# Nanobody mutations against a bacterial BolA family regulator

The target was a bacterial transcriptional regulator of the BolA family, or possibly one domain of it. The site was a largely helical face, with a strand along one edge.

Target sequence: MDINQLILLVKSKIEQKILTQSILIKDNTYLHKKHLSHQEGKFHLKMIIKSDELKKHNKLQATRIIYNILDEEIKEYIHSLEILVN

Starting nanobody (VHH): QVQLVESGGGLVQPGGSLRLSCAASGSDISKYENGWYRQAPGKQRELVAHILKHDQILYADSVKGRFTISRDNAKNTVYLQMNSLKPEDTAVYYCNEEPILSFDSAYRGEKPPASWGQGTQVTVSS

Predicted structure:
Amino acid sequence: MDINQLILLVKSKIEQKILTQSILIKDNTYLHKKHLSHQEGKFHLKMIIKSDELKKHNKLQATRIIYNILDEEIKEYIHSLEILVN
Amino acid sequence: QVQLVESGGGLVQPGGSLRLSCAASGSDISKYENGWYRQAPGKQRELVAHILKHDQILYADSVKGRFTISRDNAKNTVYLQMNSLKPEDTAVYYCNEEPILSFDSAYRGEKPPASWGQGTQVTVSS
Repeated sequence: MDINQLILLVKSKIEQKILTQSILIKDNTYLHKKHLSHQEGKFHLKMIIKSDELKKHNKLQATRIIYNILDEEIKEYIHSLEILVN
Repeated sequence: QVQLVESGGGLVQPGGSLRLSCAASGSDISKYENGWYRQAPGKQRELVAHILKHDQILYADSVKGRFTISRDNAKNTVYLQMNSLKPEDTAVYYCNEEPILSFDSAYRGEKPPASWGQGTQVTVSS
């Protein structure tokens, strides 16, 4: 799975489960890689999400919600996912 | 019968370092979320660092870049490396262990039932 497919999948899965005003996903993988290799590749992502629904939760609670939605993607494709809720 | 025992606290000068340990028994830490929290006198207990599912890590903004949470599953122990310590880091530090919530429980904002240690004092003063 390439990064562009992953970003589209992640955005789609979040939007299916929670009401959002906007989602921006940045690929920060180049900041964390020692070597560029398909065989080792998990991505490092930052998500900036605007959601009145998520804003009702504290940071830990919102993070748990997102990680539950993206459980498979975090297990298989995402090494780290940083989340900022606006 | 989960027991969590913190150690490694003490008195340190500003700019110093400490490493806290949380030895767990009665549970396998690899199957849970683990965290470090702190409480200063007259203040509410606050999150410092938390390990979530798939080893994802969350830090409080006030400690990001200075503190590192980790765990050693073989030793059933969670660690907090604290560098560049400041007087405002003075607190009792507690480790905890929380079950992994389902989506529905997390979405509703339910508080997972936590096991807590007794705490270890960290004092940062000149």

Residues are numbered sequentially along each chain, not by an antibody scheme. All structures and effects on binding were inferred by computation, and none was measured.

At the start, the binder's CDR2 lay across target Leu60, Thr63, Tyr67 and Ile74, while CDR3 covered target Ile65 and Asn68. Salt bridges reached target Lys59, Arg64, Asp71 and Glu82. Each trial was compared with the parent sequence, the best design up to that point.

## Q56I/E98D

Carrying Q56I/E98D, the binder was predicted to bind worse than the parent sequence. In CDR2, Gln56 had hydrogen-bonded to the backbone of target His79 and Leu81. Isoleucine still touched target Tyr67 and Ile74, but its side chain could not make those bonds. In CDR3, Asp98 kept the salt bridge to target Arg64. The lost bonds were a plausible cause, though neither mutation was tested alone.

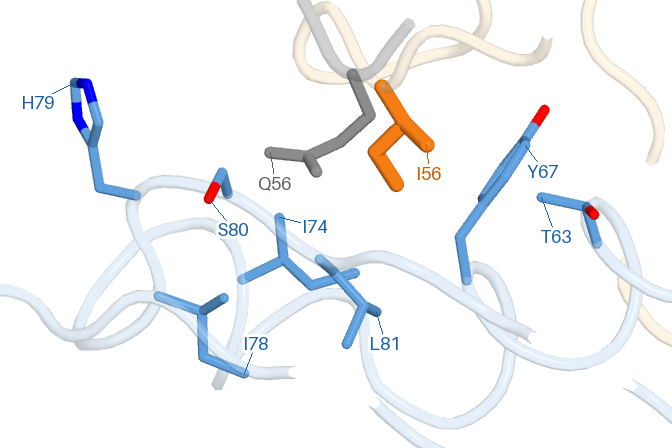
Q56I near target Tyr67, Ile74, His79 and Leu81, with the old side chain gray, the new one orange and target residues blue. Only one of the repeated predictions is pictured each time, with dashes for its possible hydrogen bonds; the description keeps to bonds found in a majority of the models.

## L101S

The binder with L101S was expected to bind as avidly as the parent sequence. This CDR3 position hydrogen-bonded to target Asn68 through its backbone, which serine did equally well. Binder Gly109 and Pro112 lost their contacts at no apparent cost, and the parent was retained.

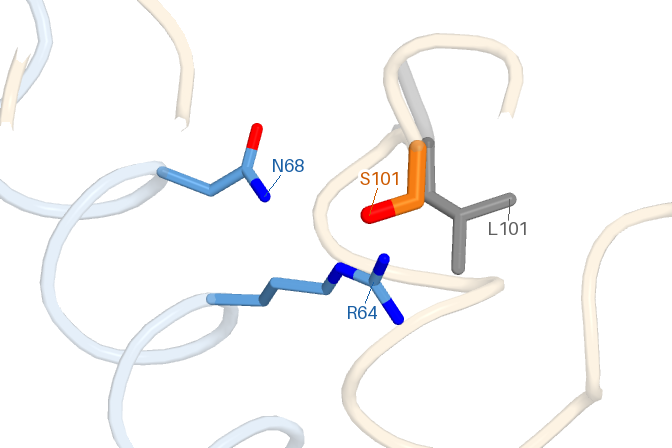
L101S beside target Arg64 and Asn68.

## Q56M/Y107R

The predicted effect of Q56M/Y107R on binding was favorable, and it became the parent sequence. Met56 gave up glutamine's hydrogen bonds but lay against target His79, Ser80 and Leu81 as well as Tyr67 and Ile74, as a long, flexible side chain can.

In CDR3, Tyr107 had rested on target Ile18 and Ile65 and hydrogen-bonded to Glu53. Arginine traded that packing for a salt bridge to Glu53 and a hydrogen bond to the target's Lys17 backbone. Either mutation, or both, could have supplied the gain.

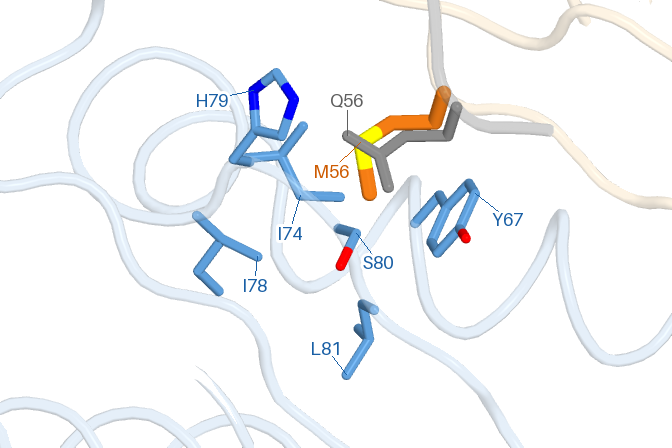
Q56M beside target Tyr67, Ile74, His79, Ser80 and Leu81.

## L58I

For L58I, predicted binding went down. Leu58 in CDR2 had touched target Lys59 and Leu60, whereas isoleucine touched only Leu60. A new hydrogen bond from the binder's Tyr59 backbone to target Lys59 evidently did not compensate. Branching closer to the backbone may have fitted this parent less well.

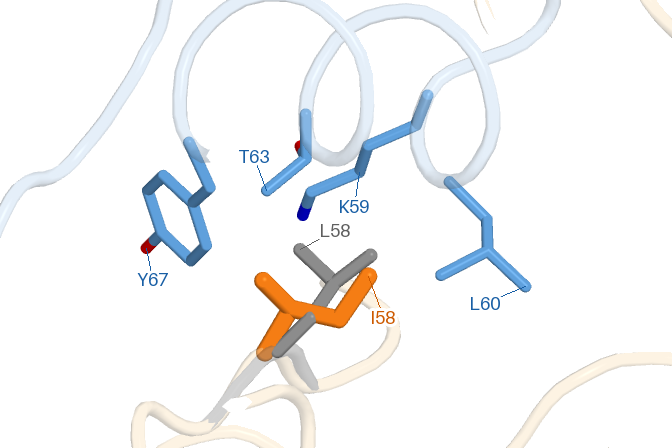
L58I near target Lys59 and Leu60.

## P113Y

Carrying P113Y, the binder was modelled as binding like the parent sequence, which was kept. Neither proline nor tyrosine made a lasting contact from this CDR3 position.

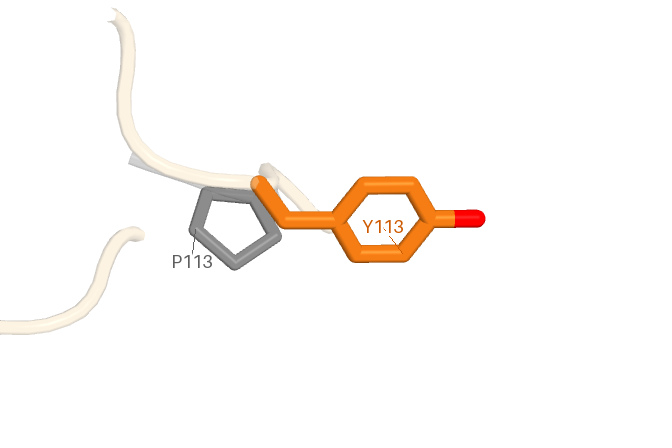
P113Y, with no target residue close enough to draw.

## H54R

The binder with H54R was expected to match the parent's affinity. His54 in CDR2 had hydrogen-bonded to target Asp71 and leaned on Ile74 and Lys75. Arginine kept that packing and formed a salt bridge with Asp71. The positive charge was tolerated but brought no advantage, so histidine stayed.

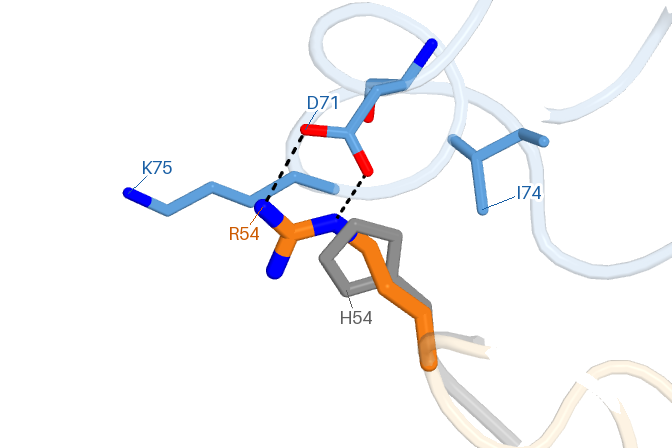
H54R beside target Asp71, Ile74 and Lys75.

## L101F/A106G

The computed effect of L101F/A106G on binding was strongly unfavorable. Phe101 settled against target Arg64, Ile65 and Asn68 but lost the backbone hydrogen bond to Asn68. Ala106 had nestled against target Arg64 and Ile65, while glycine only grazed Gln61. In CDR2, Leu52 and Lys53 also lost contacts. The bulky ring, the missing methyl group or a looser loop could each have contributed.

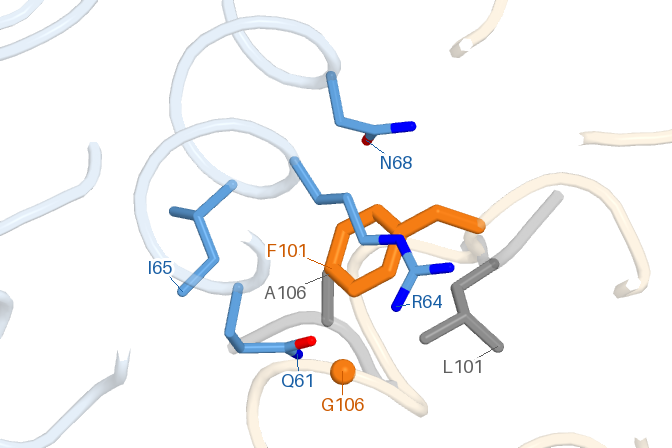
L101F/A106G near target Gln61, Arg64, Ile65 and Asn68.

## H54D

With H54D, predicted binding fell. Aspartate put a negative charge beside target Asp71, where histidine had made a hydrogen bond, and it no longer reached target Ile74. Repulsion and poorer packing were the likely reasons.

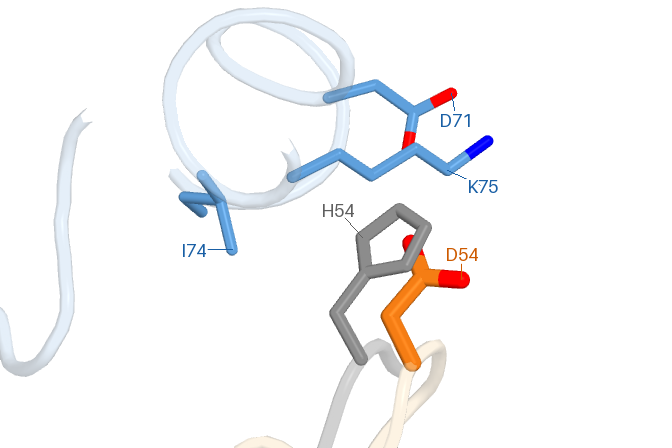
H54D beside target Asp71, Ile74 and Lys75.

## L52Y/S102M

Carrying L52Y/S102M, the binder was predicted to bind much like the parent sequence, and neither mutation was kept. Tyr52 in CDR2 covered target Leu60, Thr63, Arg64 and Tyr67 as leucine had, adding a hydrogen bond to the Leu60 backbone. Met102 in CDR3, like serine, only brushed target Asn68. Small gains and losses elsewhere may have cancelled out.

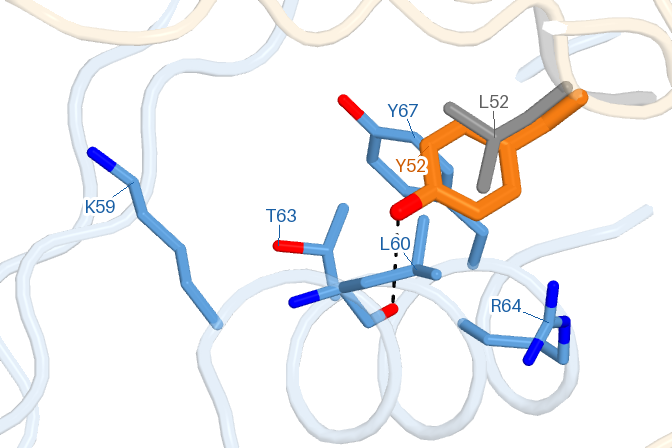
L52Y among target Leu60, Thr63, Arg64 and Tyr67.

## L52F

The binder with L52F was expected to bind more avidly, and it became the parent sequence. Phenylalanine met the same target residues as leucine: Leu60, Thr63, Arg64 and Tyr67. Its larger ring may have filled the patch more fully without having to accommodate tyrosine's polar hydroxyl. Binder Leu101 gained contact with target Arg64 and binder Phe103 regained a backbone hydrogen bond to target Asn68, although binder Lys53 let go of target Tyr67 and Asn68.

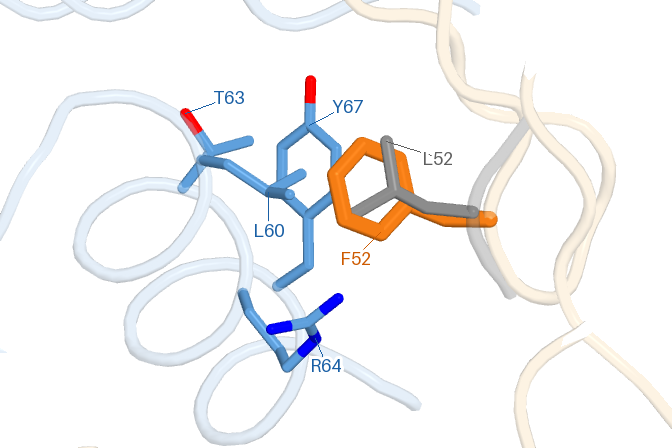
L52F among target Leu60, Thr63, Arg64 and Tyr67.

## H50D/H54E

The predicted effect of H50D/H54E on binding was severely unfavorable. The complex could not be modelled reliably, so the new contacts were unknown. In the parent, CDR2's His50 had rested on target Leu60 and His54 had bonded to target Asp71. Acids would plausibly suit neither a hydrophobic neighbor nor an acidic one.

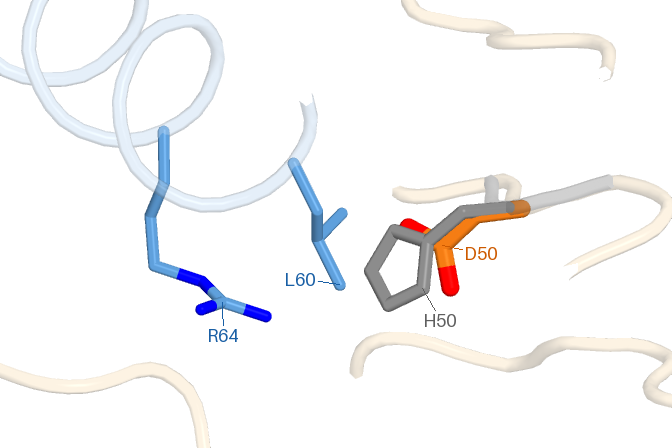
H50D near target Leu60 and Arg64, with the variant superimposed on the parent's pose.

## L58V/P112R

For L58V/P112R, computed binding was down. The shorter Val58 kept target Lys59 but lost Leu60. In CDR3, Pro112 had only skimmed target Arg64, and arginine found no stable partner. Reduced packing was one possible cause, and removing proline may also have loosened the loop.

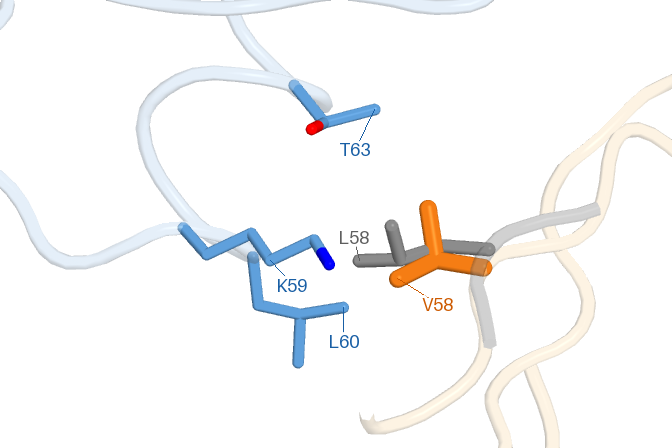
L58V near target Lys59, Leu60 and Thr63.

## H54E/G109H

Carrying H54E/G109H, the binder was predicted to bind worse than the parent sequence. Glu54 still touched target Ile74 and Lys75 but lost the hydrogen bond to Asp71. In CDR3, His109 exchanged glycine's backbone bond to target Gln61 for contacts with target Lys56 and His57, while binder Arg107 lost its bond to His57. The result resembled that of H54D, though His109 may have shared the blame.

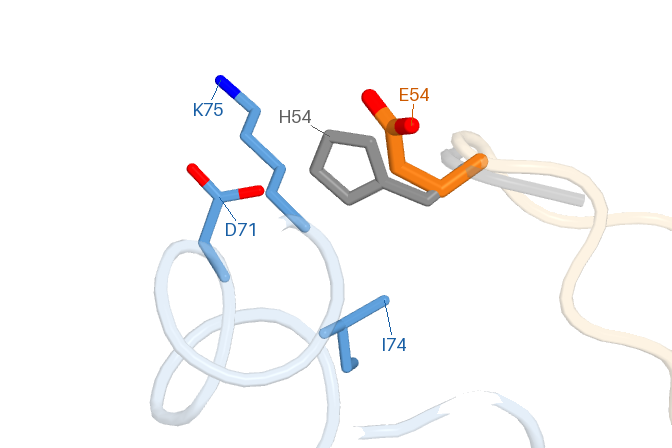
H54E beside target Asp71, Ile74 and Lys75.

## L58I/L101V

The binder with L58I/L101V was expected to bind about as avidly as the parent sequence, which remained in place. This time Ile58 kept both target Lys59 and Leu60 and added Thr63. Val101 left target Arg64 but preserved the backbone bond to Asn68. Isoleucine's fit thus seemed to depend on context, since both Phe52 and Val101 were absent from its earlier trial.

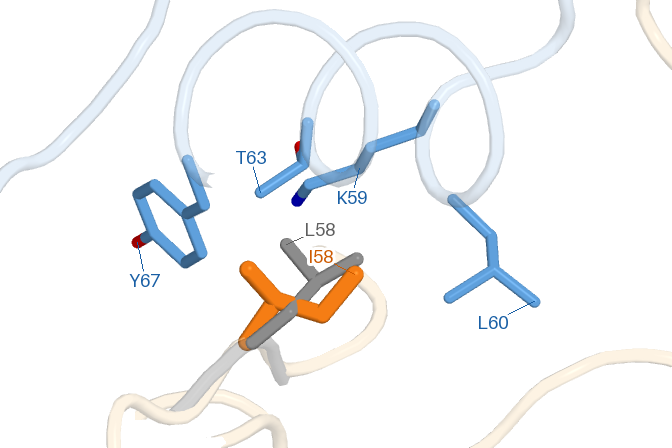
L58I near target Lys59, Leu60 and Thr63.

## R108A

The modelled effect of R108A on binding was negligible, and it was not adopted. Arginine and alanine alike made only glancing contact with target His57 from this CDR3 position.

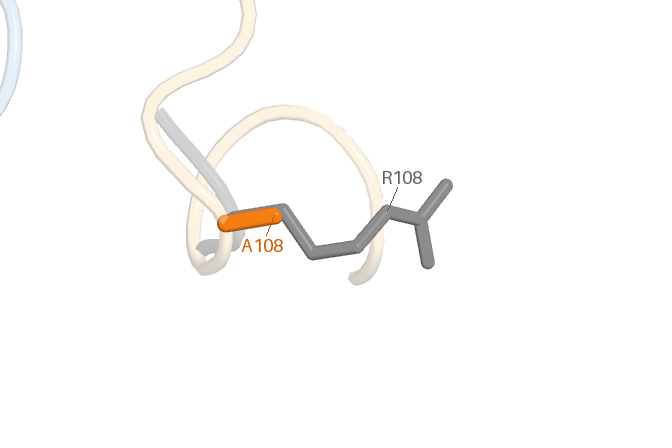
R108A, with no target residue close enough to draw.

## R108G

With R108G, predicted binding was flat and the parent was retained. Glycine also just grazed target His57, suggesting that the arginine side chain contributed little.

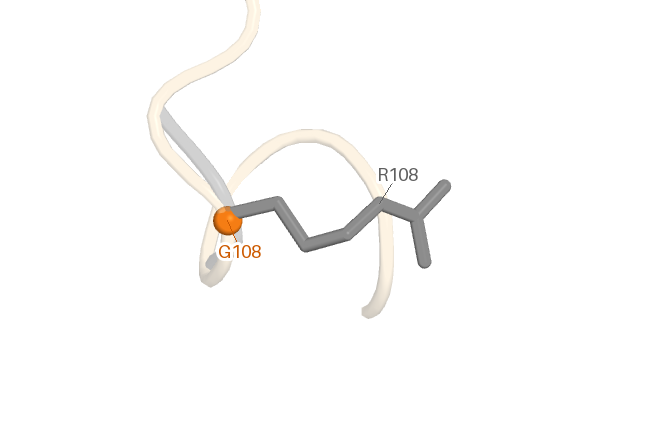
R108G, with no target residue close enough to draw.

## L58V/R107G

Carrying L58V/R107G, the binder was predicted to bind far worse than the parent sequence. Val58 again lost target Leu60, though it reached Thr63. Gly107 gave up the salt bridge to target Glu53 and the hydrogen bonds to target Lys17 and His57, and binder Leu101 and Phe103 lost contacts too. The drop exceeded that of L58V/P112R, hinting that Arg107 anchored CDR3, although R107G was not tested alone.

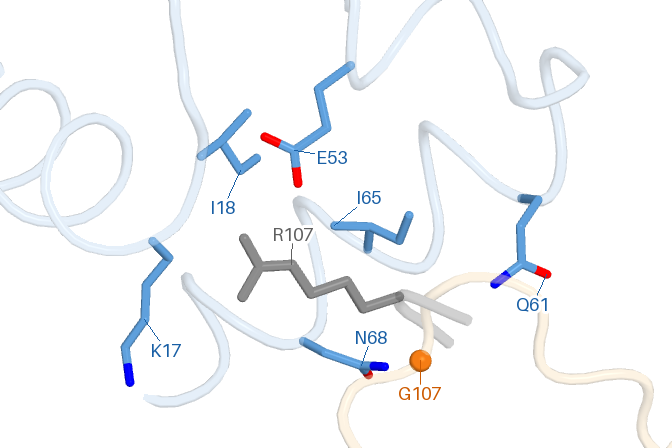
R107G near target Lys17, Glu53 and Ile65.

## The resulting design

The best design carried L52F/Q56M/Y107R. It was predicted to bind far better than the starting nanobody, with a confidently modelled interface.

Final sequence: QVQLVESGGGLVQPGGSLRLSCAASGSDISKYENGWYRQAPGKQRELVAHIFKHDMILYADSVKGRFTISRDNAKNTVYLQMNSLKPEDTAVYYCNEEPILSFDSARRGEKPPASWGQGTQVTVSS

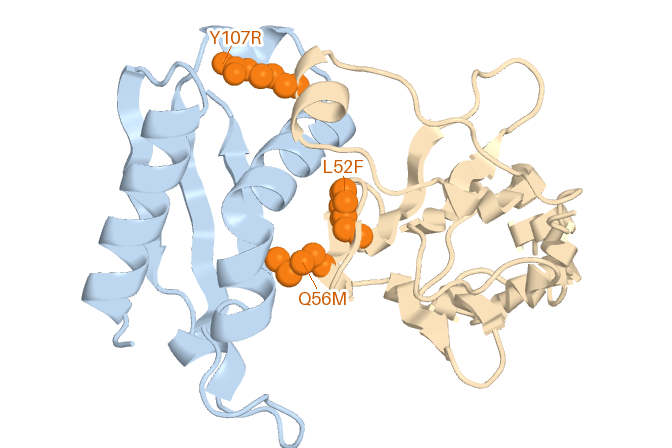
The whole complex, with the target pale blue, the binder pale orange and the mutated side chains as orange spheres.

## What the predictions favor

The predictions favored hydrophobic packing from CDR2: phenylalanine at binder position 52 over target Leu60, Thr63, Arg64 and Tyr67, methionine at 56 reaching the strand, and leucine at 58 against target Leu60. Around it they favored histidine or arginine at binder position 54, facing target Asp71, and arginine at 107, facing target Glu53. Met56 and Arg107 were introduced only as a pair.

The best design also kept salt bridges from binder Glu33 and Glu98 to target Arg64, binder Lys53 to target Asp71, binder Asp61 to target Lys59, and binder Lys64 to target Glu82. Binder Leu101 and Phe103 held target Asn68 through their backbones, and position 101 tolerated smaller side chains. The mutations tried at binder positions 108 and 113 made little difference.

The clearest thing to avoid was an acid at binder position 54. Aspartate at 50, isoleucine at 56, valine at 58, phenylalanine at 101, glycine at 106 or 107 and histidine at 109 also warranted caution, though each appeared only in a double mutant predicted to bind worse.